The binder covers a largely helical surface of an HPt domain-containing protein from Bdellovibrionales, where acidic and basic side chains lie among small hydrophobic patches. All structures and binding outcomes described here are computed, not measured.

Target sequence: MSLDDLLKQLQKEYLEEIPSRIEGIQSHVDAKNMDALKEDFHKMKGTGKTYGIPEITELGEKMESLFLACPAQGLSRVNEALAILSRIHDSRTQGQAYMIHEDSRFMEIQKAS

Starting antibody Fv: VH: EVQLQQSGAELVKPGASVKLSCTASGFTFTTYFMHWVKQRPEQGLEWIGRIDPALGITKYDPKFQGKATITADTSSNSAYLQLSSLTSEDTAVYYCSRDFSFNKLGYWGQGTLVTVSA VL: DIQMTQSPSSLSASLGGKVTITCKASQDISKGLAWYQHKPGKGPRLLIHYASRLQPGIPSRFSGSGSGRDYSFSISNLEPEDIATYYCLQYRSGVTFGGGTKLEIK

Computed backbone of the complex, before any changes:
Amino acid sequence: MSLDDLLKQLQKEYLEEIPSRIEGIQSHVDAKNMDALKEDFHKMKGTGKTYGIPEITELGEKMESLFLACPAQGLSRVNEALAILSRIHDSRTQGQAYMIHEDSRFMEIQKAS
Amino acid sequence: EVQLQQSGAELVKPGASVKLSCTASGFTFTTYFMHWVKQRPEQGLEWIGRIDPALGITKYDPKFQGKATITADTSSNSAYLQLSSLTSEDTAVYYCSRDFSFNKLGYWGQGTLVTVSA
Amino acid sequence: DIQMTQSPSSLSASLGGKVTITCKASQDISKGLAWYQHKPGKGPRLLIHYASRLQPGIPSRFSGSGSGRDYSFSISNLEPEDIATYYCLQYRSGVTFGGGTKLEIK
Repeated sequence: MSLDDLLKQLQKEYLEEIPSRIEGIQSHVDAKNMDALKEDFHKMKGTGKTYGIPEITELGEKMESLFLACPAQGLSRVNEALAILSRIHDSRTQGQAYMIHEDSRFMEIQKAS
Repeated sequence: EVQLQQSGAELVKPGASVKLSCTASGFTFTTYFMHWVKQRPEQGLEWIGRIDPALGITKYDPKFQGKATITADTSSNSAYLQLSSLTSEDTAVYYCSRDFSFNKLGYWGQGTLVTVSA
Repeated sequence: DIQMTQSPSSLSASLGGKVTITCKASQDISKGLAWYQHKPGKGPRLLIHYASRLQPGIPSRFSGSGSGRDYSFSISNLEPEDIATYYCLQYRSGVTFGGGTKLEIK
């Protein structure tokens, strides 16, 4: 297996885990566990670019910043973040980068962060 | 409060088209996907497809490719289902639903009865 | 495509009793499963998501469990308002409903 084949396989596995990551985030929303939510987005920030999905890192960074600054603002934006993550999953499963900067939900998250 | 108000019952002839509407209130329309679901009495519930209103991007169950067209209008907070080339198999109640993450259908409209009759 | 097999297709039970409905997925859905109540003339009502998480406002006599491919849903202390058709829905990969279970109360 070439290095390129290995990296593509790792990205595929990362993408396949996105539905489980969404369920984990929703669990932390239901529990109002602000520390866990911050950590969820910190992990997205730290892993997205490594697996070739820089728009996940961008989303994670802005959401982590919201939770660091004001957990209530972070919580109020989580549903928009999950919608964006679902779109990233759809696009990347079809082999296409998601144009996160054209997403009005992401623009609102950036304004709040 | 989240509300999805669907258009009224339709009586249509075979071969025609019909366009159903679902008007949303109580939430930011572009945050969530809007889904359409078909319900025939002895067939249960069937997922037709969804739209991301922020981008206008759709997905359909293969059974409804060519039959159904889903659109959205963010200025009126409305989603639409168009059904083409109607047959008796299209007689059903059609529901719109808002998800709240990754295809979890959290809120539902009241349904619209479409009757296809010669 | 993930197929959902829901059993039984109909049930009859007494007030105050308990019923259990099952759904089996054609592949592992990792608890990506919801349960709905559907009454004529109304839209379906989400009761449970992620196999076991009760929606706010839903009575605790509704419960769900399961993992992998095998899931169950129970109603205890049956009340007249529970007369309905119940559906599972998988949302792990696409969206697929189970065939439904019509509940009657004697």

Binder residues carry H: or L: for the heavy or light chain and are numbered sequentially along each chain, not by an antibody scheme. Target residues have no prefix. Initially, CDR-H1 and CDR-H2 meet the region around Asn79, Arg87 and Arg105, while CDR-H3 and the light chain reach Pro19 and Glu23.

The first step makes the swap H:I57D, and the predicted outcome is improved binding. In CDR-H2, isoleucine only packs against Arg87. Aspartate keeps that packing and adds a salt bridge, so charge pairing probably explains the gain. The H:Thr31 backbone also gains a hydrogen bond to Arg105. The swap is carried forward.

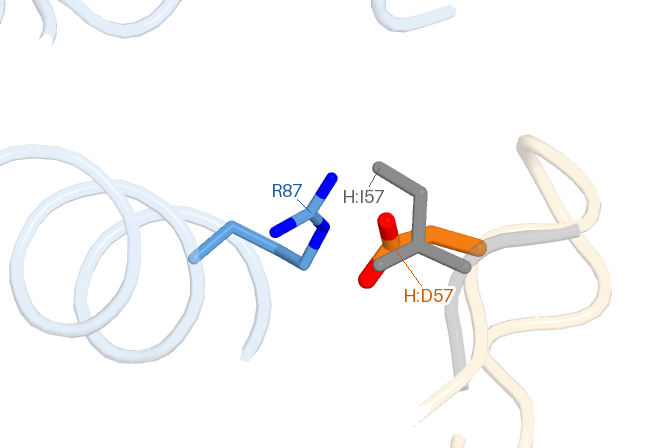
H:I57D beside Arg87, with the old side chain in gray, the new one in orange and the target in blue. Throughout, dashed lines are the polar contacts of just the one model drawn; the text follows the consensus of the predictions, so the two can differ.

With L:Q55V, the binder is predicted to bind far less tightly than the best design so far. This CDR-L2 glutamine makes no steady target contact, and the variant cannot be placed reliably on the target. The contacts do not explain the loss.

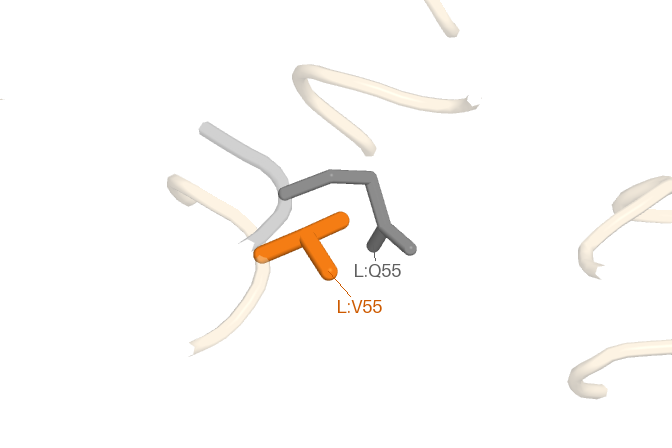
L:Q55V, with no target residue close enough to draw.

H:F33W/H:F100K/L:R92Y likely gives a much poorer binder. Beforehand, H:Phe33 packs on Ser86 and Arg87, H:Phe100 grazes Gln26, and L:Arg92 rests on Pro19 while hydrogen bonding to Ser20 and the Glu16 backbone. The variant has no dependable binding geometry, and the effects of added bulk and relocated charge cannot be separated.

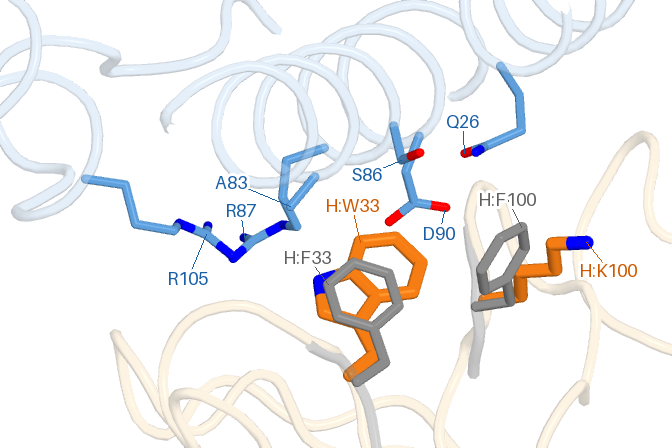
H:F33W/H:F100K, with Gln26, Ser86 and Arg87 among the target residues shown.

The swap H:S101G is classed as reducing predicted affinity. This CDR-H3 serine packs against Leu82, whereas glycine only brushes Gln26. H:Phe100 and H:Lys104 gain hydrogen bonds to Gln26, but H:Thr31 loses its bond to Arg105. Lost packing and a more flexible loop may outweigh the new contacts.

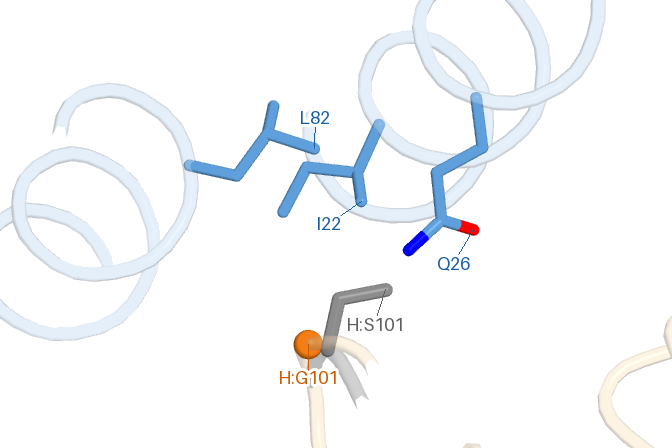
H:S101G with Ile22, Gln26 and Leu82.

Against the best design so far, H:Y32F/H:D52G/H:F102Y ranks far lower for predicted binding. It removes the H:Tyr32 hydroxyl, a likely source of the hydrogen bond to Asn79, and the carboxylate through which H:Asp52 pairs with Arg87 and Arg105. It also adds a hydroxyl to the ring that sits against Pro19, Ile22, Ser86 and His89. No reliable complex emerges, and any of these swaps could contribute.

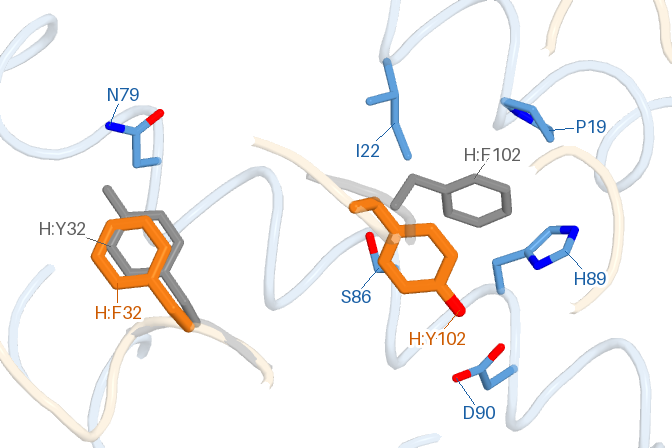
H:Y32F/H:F102Y laid onto the earlier design's pose, near Pro19, Ile22, Asn79 and His89.

The expected effect of H:F33L/H:D52E/H:A54V on affinity is strongly detrimental. The ring against Ser86 and Arg87 is lost, the acid pairing with Arg87 and Arg105 is lengthened, and the alanine at the edge of Arg105 is enlarged. The variant's placement is uncertain, but keeping the negative charge is apparently not enough in this combination.

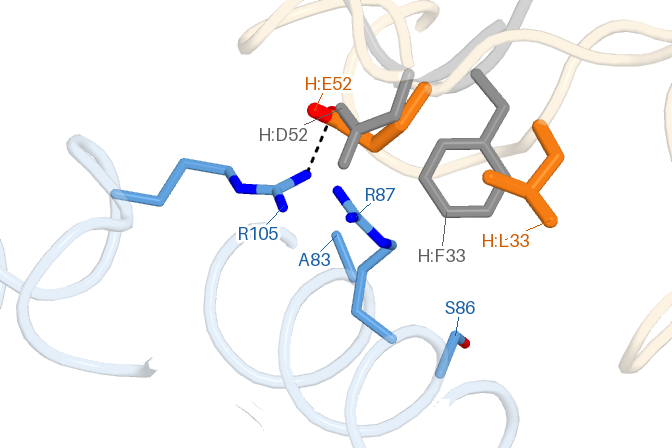
H:F33L/H:D52E with Ala83, Ser86, Arg87 and Arg105.

The next swap is L:Y91R, and the predicted outcome is a steep decline. In CDR-L3, a hydrogen bond to Glu23 becomes a salt bridge, and L:His49 gains a hydrogen bond to the same glutamate. However, L:Arg92 loses Ser20, L:Arg53 loses Ser27 and H:Thr31 loses Arg105. Glu23 already pairs with H:Lys104 in the starting design, so another positive charge may add little while disturbing its neighbors.

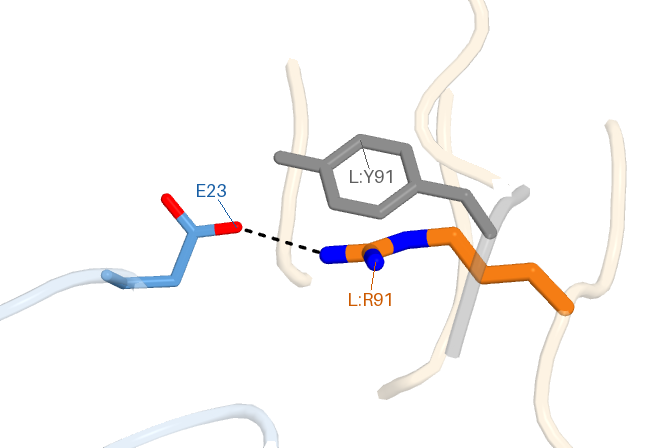
L:Y91R beside Glu23.

With H:T30S/H:F100L/L:Y50D, modelled binding is far weaker, and no trustworthy pose is found. The original heavy-chain residues only graze Arg105 and Gln26, respectively, while L:Tyr50 packs on Glu23. An aspartate there could repel the glutamate, although this step does not isolate that effect.

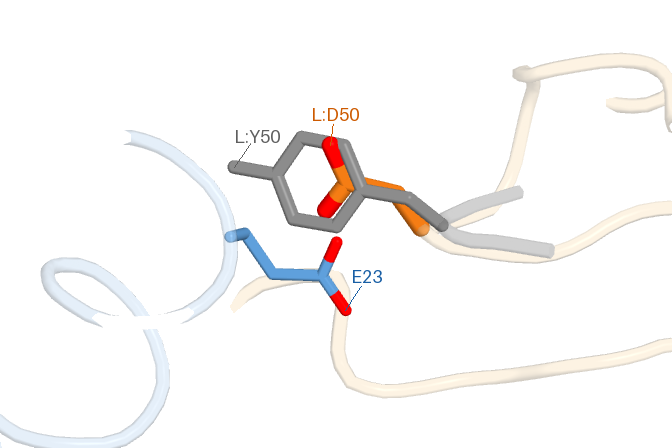
L:Y50D beside Glu23.

H:F102Y alone likely makes a poorer binder. Tyrosine keeps the packing on Pro19, Ile22 and Ser86, but hydrogen bonds to His89 where phenylalanine packs against it. The cost of shedding water from the hydroxyl at this partly hydrophobic site may exceed what the bond returns.

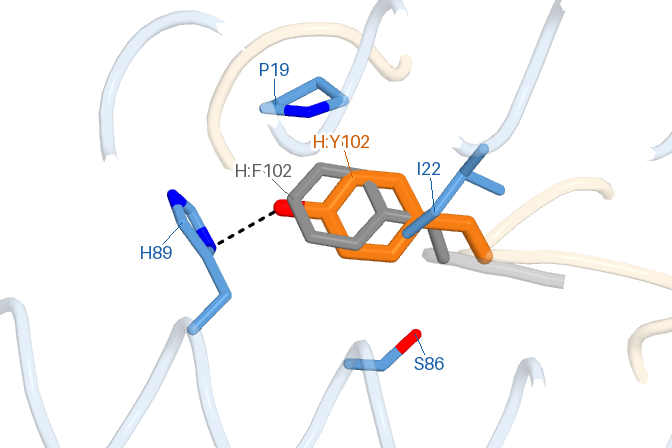
H:F102Y with Pro19, Ile22, Ser86 and His89.

On its own, H:F100L is classed as strongly enhancing predicted affinity. The CDR-H3 phenylalanine only skims Gln26, and leucine makes no steady target contact. Elsewhere, H:Ala54 packs on Arg105 and L:Tyr91 on Glu23, while H:Thr31 loses its bond to Arg105. The benefit seems indirect, perhaps because a smaller side chain lets the loops settle. The swap is retained, and its result suggests that the trouble with H:T30S/H:F100L/L:Y50D involves the other swaps.

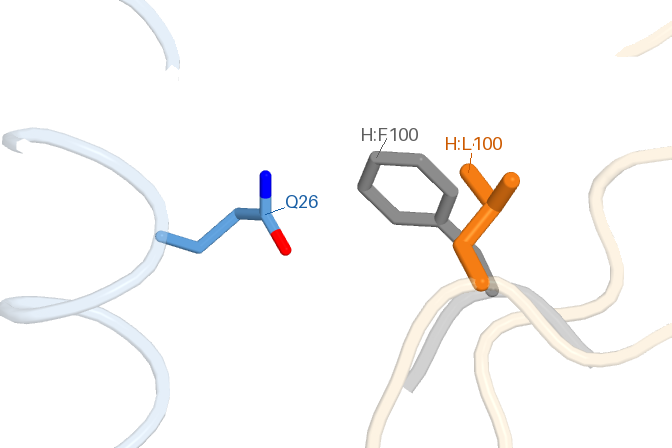
H:F100L near Gln26.

Compared with this updated design, H:L55I/H:D57E/L:R92Y ranks far lower for predicted binding. It reshapes the leucine lying on Tyr98 and Asp103, lengthens the acid paired with Arg87, and replaces the arginine that contacts Glu16, Pro19 and Ser20. No credible pose results. L:R92Y has now appeared in two unfavorable combinations, which casts suspicion on it without establishing a cause.

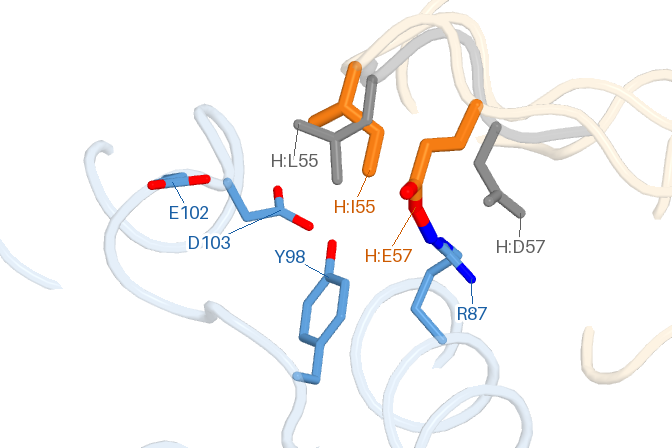
H:L55I/H:D57E with Arg87, Tyr98, Glu102 and Asp103.

H:L55I/H:D57A/L:R53L is expected to be very detrimental to affinity. H:Ile55 keeps Tyr98 but trades Asp103 for Arg87, and H:Ala57 gives up the salt bridge to Arg87. L:Leu53 loses the arginine's faint contacts with Glu23 and Ser27, and H:Ala54 no longer packs on Arg105. The missing salt bridge is a plausible contributor, consistent with the first step.

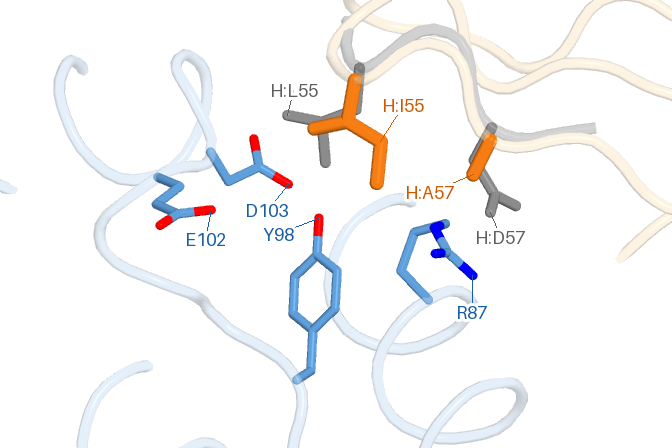
H:L55I/H:D57A with Arg87, Tyr98, Glu102 and Asp103.

L:Q55V is tried again, now alongside the retained leucine, and predicted binding falls sharply. Neither glutamine nor valine contacts the target steadily. The repeated loss hints that glutamine supports the binder's own structure, which the interface contacts cannot confirm.

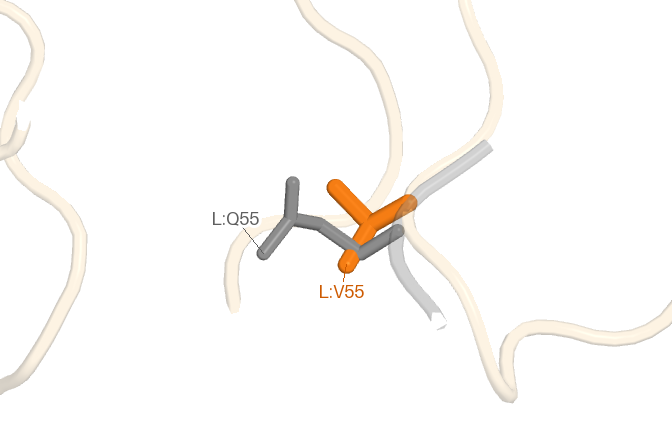
L:Q55V, with no target residue within drawing range.

With H:L55Q/H:D99T/L:G32I, the binder is predicted to bind more tightly. H:Gln55 replaces packing on Tyr98 and Asp103 with hydrogen bonds to Arg87 and Tyr98, suiting these polar neighbors. In CDR-L1, L:Ile32 packs on Pro19, where glycine has no steady contact. H:99 makes no steady contact with either side chain. H:Phe33 also gains packing on Ala83, while L:Arg92 loses its bond to Ser20. All three swaps are carried forward, and none can be credited individually.

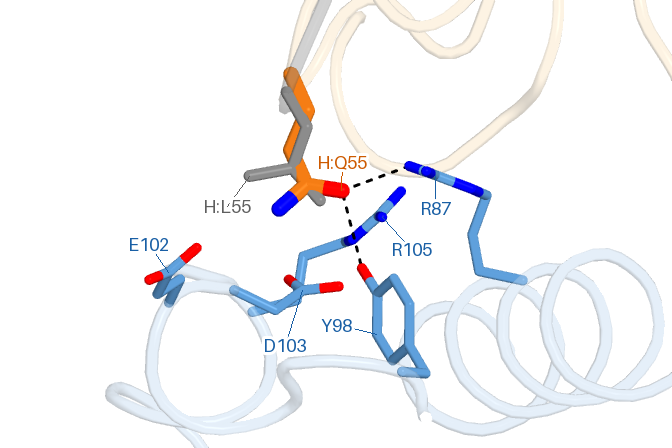
H:L55Q with Arg87, Tyr98, Asp103 and Arg105.

H:D52S/L:H49F/L:R53W is likely a far poorer binder than the best design so far. It removes the acid pairing with Arg87 and Arg105, a framework histidine at the fringe of Glu23, and an arginine that now forms a salt bridge with Glu23 and hydrogen bonds to its backbone. The variant has no reliable placement, plausibly because charge pairing is lost on both sides of the site.

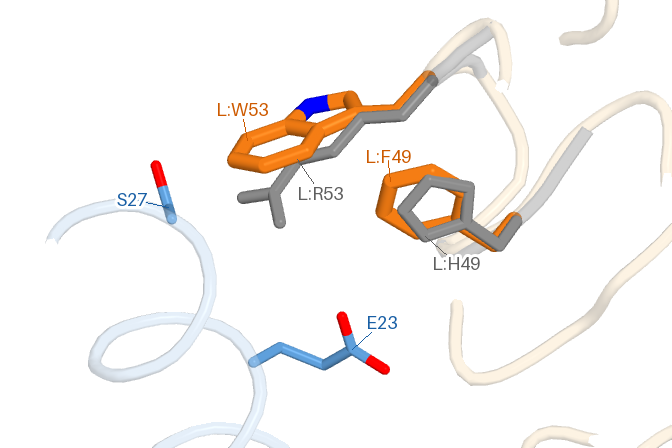
L:H49F/L:R53W laid onto the earlier design's pose, with Glu23 and Ser27.

H:F33T/H:D57Q/L:Y91N is classed as greatly reducing predicted affinity. H:Thr33 loses the packing on Ala83, Ser86 and Arg87, and L:Asn91 loses contact with Glu23. Neutral H:Gln57 still packs on Arg87 but cannot form a salt bridge. Gains elsewhere, including a salt bridge from H:Lys59 to Asp90, apparently do not offset the loss of the rings and the charge.

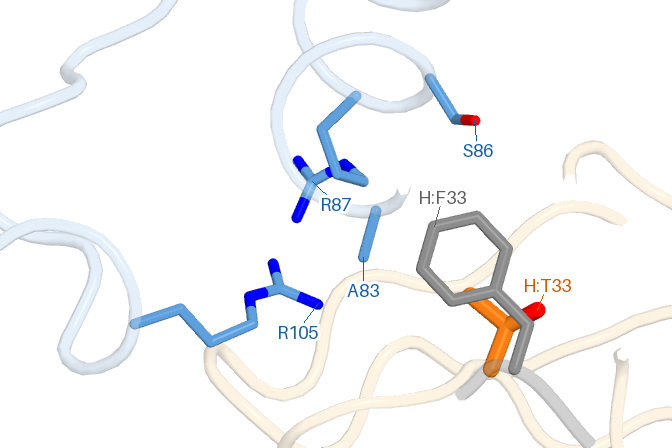
H:F33T with Ala83, Ser86, Arg87 and Arg105.

H:D57E ranks about level with the best design so far for predicted binding. Glutamate preserves both the packing and the salt bridge with Arg87, suggesting that charge matters more than length here. It is therefore unlikely to explain the H:L55I/H:D57E/L:R92Y result by itself. Aspartate is kept.

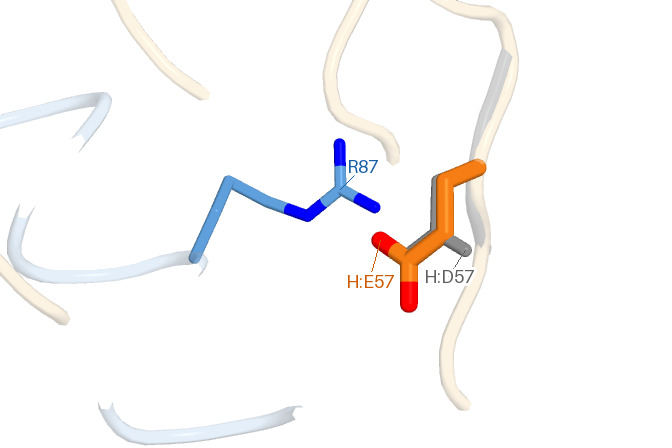
H:D57E beside Arg87.

The best design overall carries H:L55Q/H:I57D/H:D99T/H:F100L/L:G32I. It is predicted to bind far better than the starting design, with a confidently modelled interface.

Final sequence: VH: EVQLQQSGAELVKPGASVKLSCTASGFTFTTYFMHWVKQRPEQGLEWIGRIDPAQGDTKYDPKFQGKATITADTSSNSAYLQLSSLTSEDTAVYYCSRTLSFNKLGYWGQGTLVTVSA VL: DIQMTQSPSSLSASLGGKVTITCKASQDISKILAWYQHKPGKGPRLLIHYASRLQPGIPSRFSGSGSGRDYSFSISNLEPEDIATYYCLQYRSGVTFGGGTKLEIK

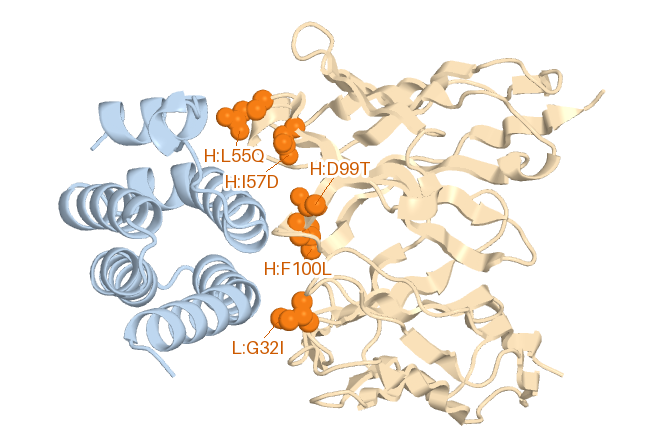
The final complex, with the target in pale blue, the binder in pale orange and side chains that differ from the start as orange spheres.

The predictions favor acidic and polar side chains around Arg87 and Arg105: aspartate or glutamate at H:57, with H:Asp52 and H:Gln55 alongside. Around Glu23, they favor tyrosine over arginine at L:91, in the company of L:Tyr50, L:Arg53 and H:Lys104. Phenylalanine suits H:102, against Pro19, Ile22, Ser86 and His89, and leucine is preferred to phenylalanine at H:100. The modelled interface also rests on H:Phe33 against Ala83, Ser86 and Arg87, H:Tyr32 at Asn79, H:Arg50 at Asp90, and L:Ile32 and L:Arg92 over Pro19. Support for H:32, H:33, H:52, H:55, L:32, L:50, L:53 and L:92 comes only from combined swaps, while H:50 and H:104 are untested.

The predictions argue against glycine at H:101, tyrosine at H:102, valine at L:55 and combinations that strip away the existing salt bridges or aromatic packing. A new polar bond does not always improve predicted binding, and residues with little or no target contact can shift it greatly.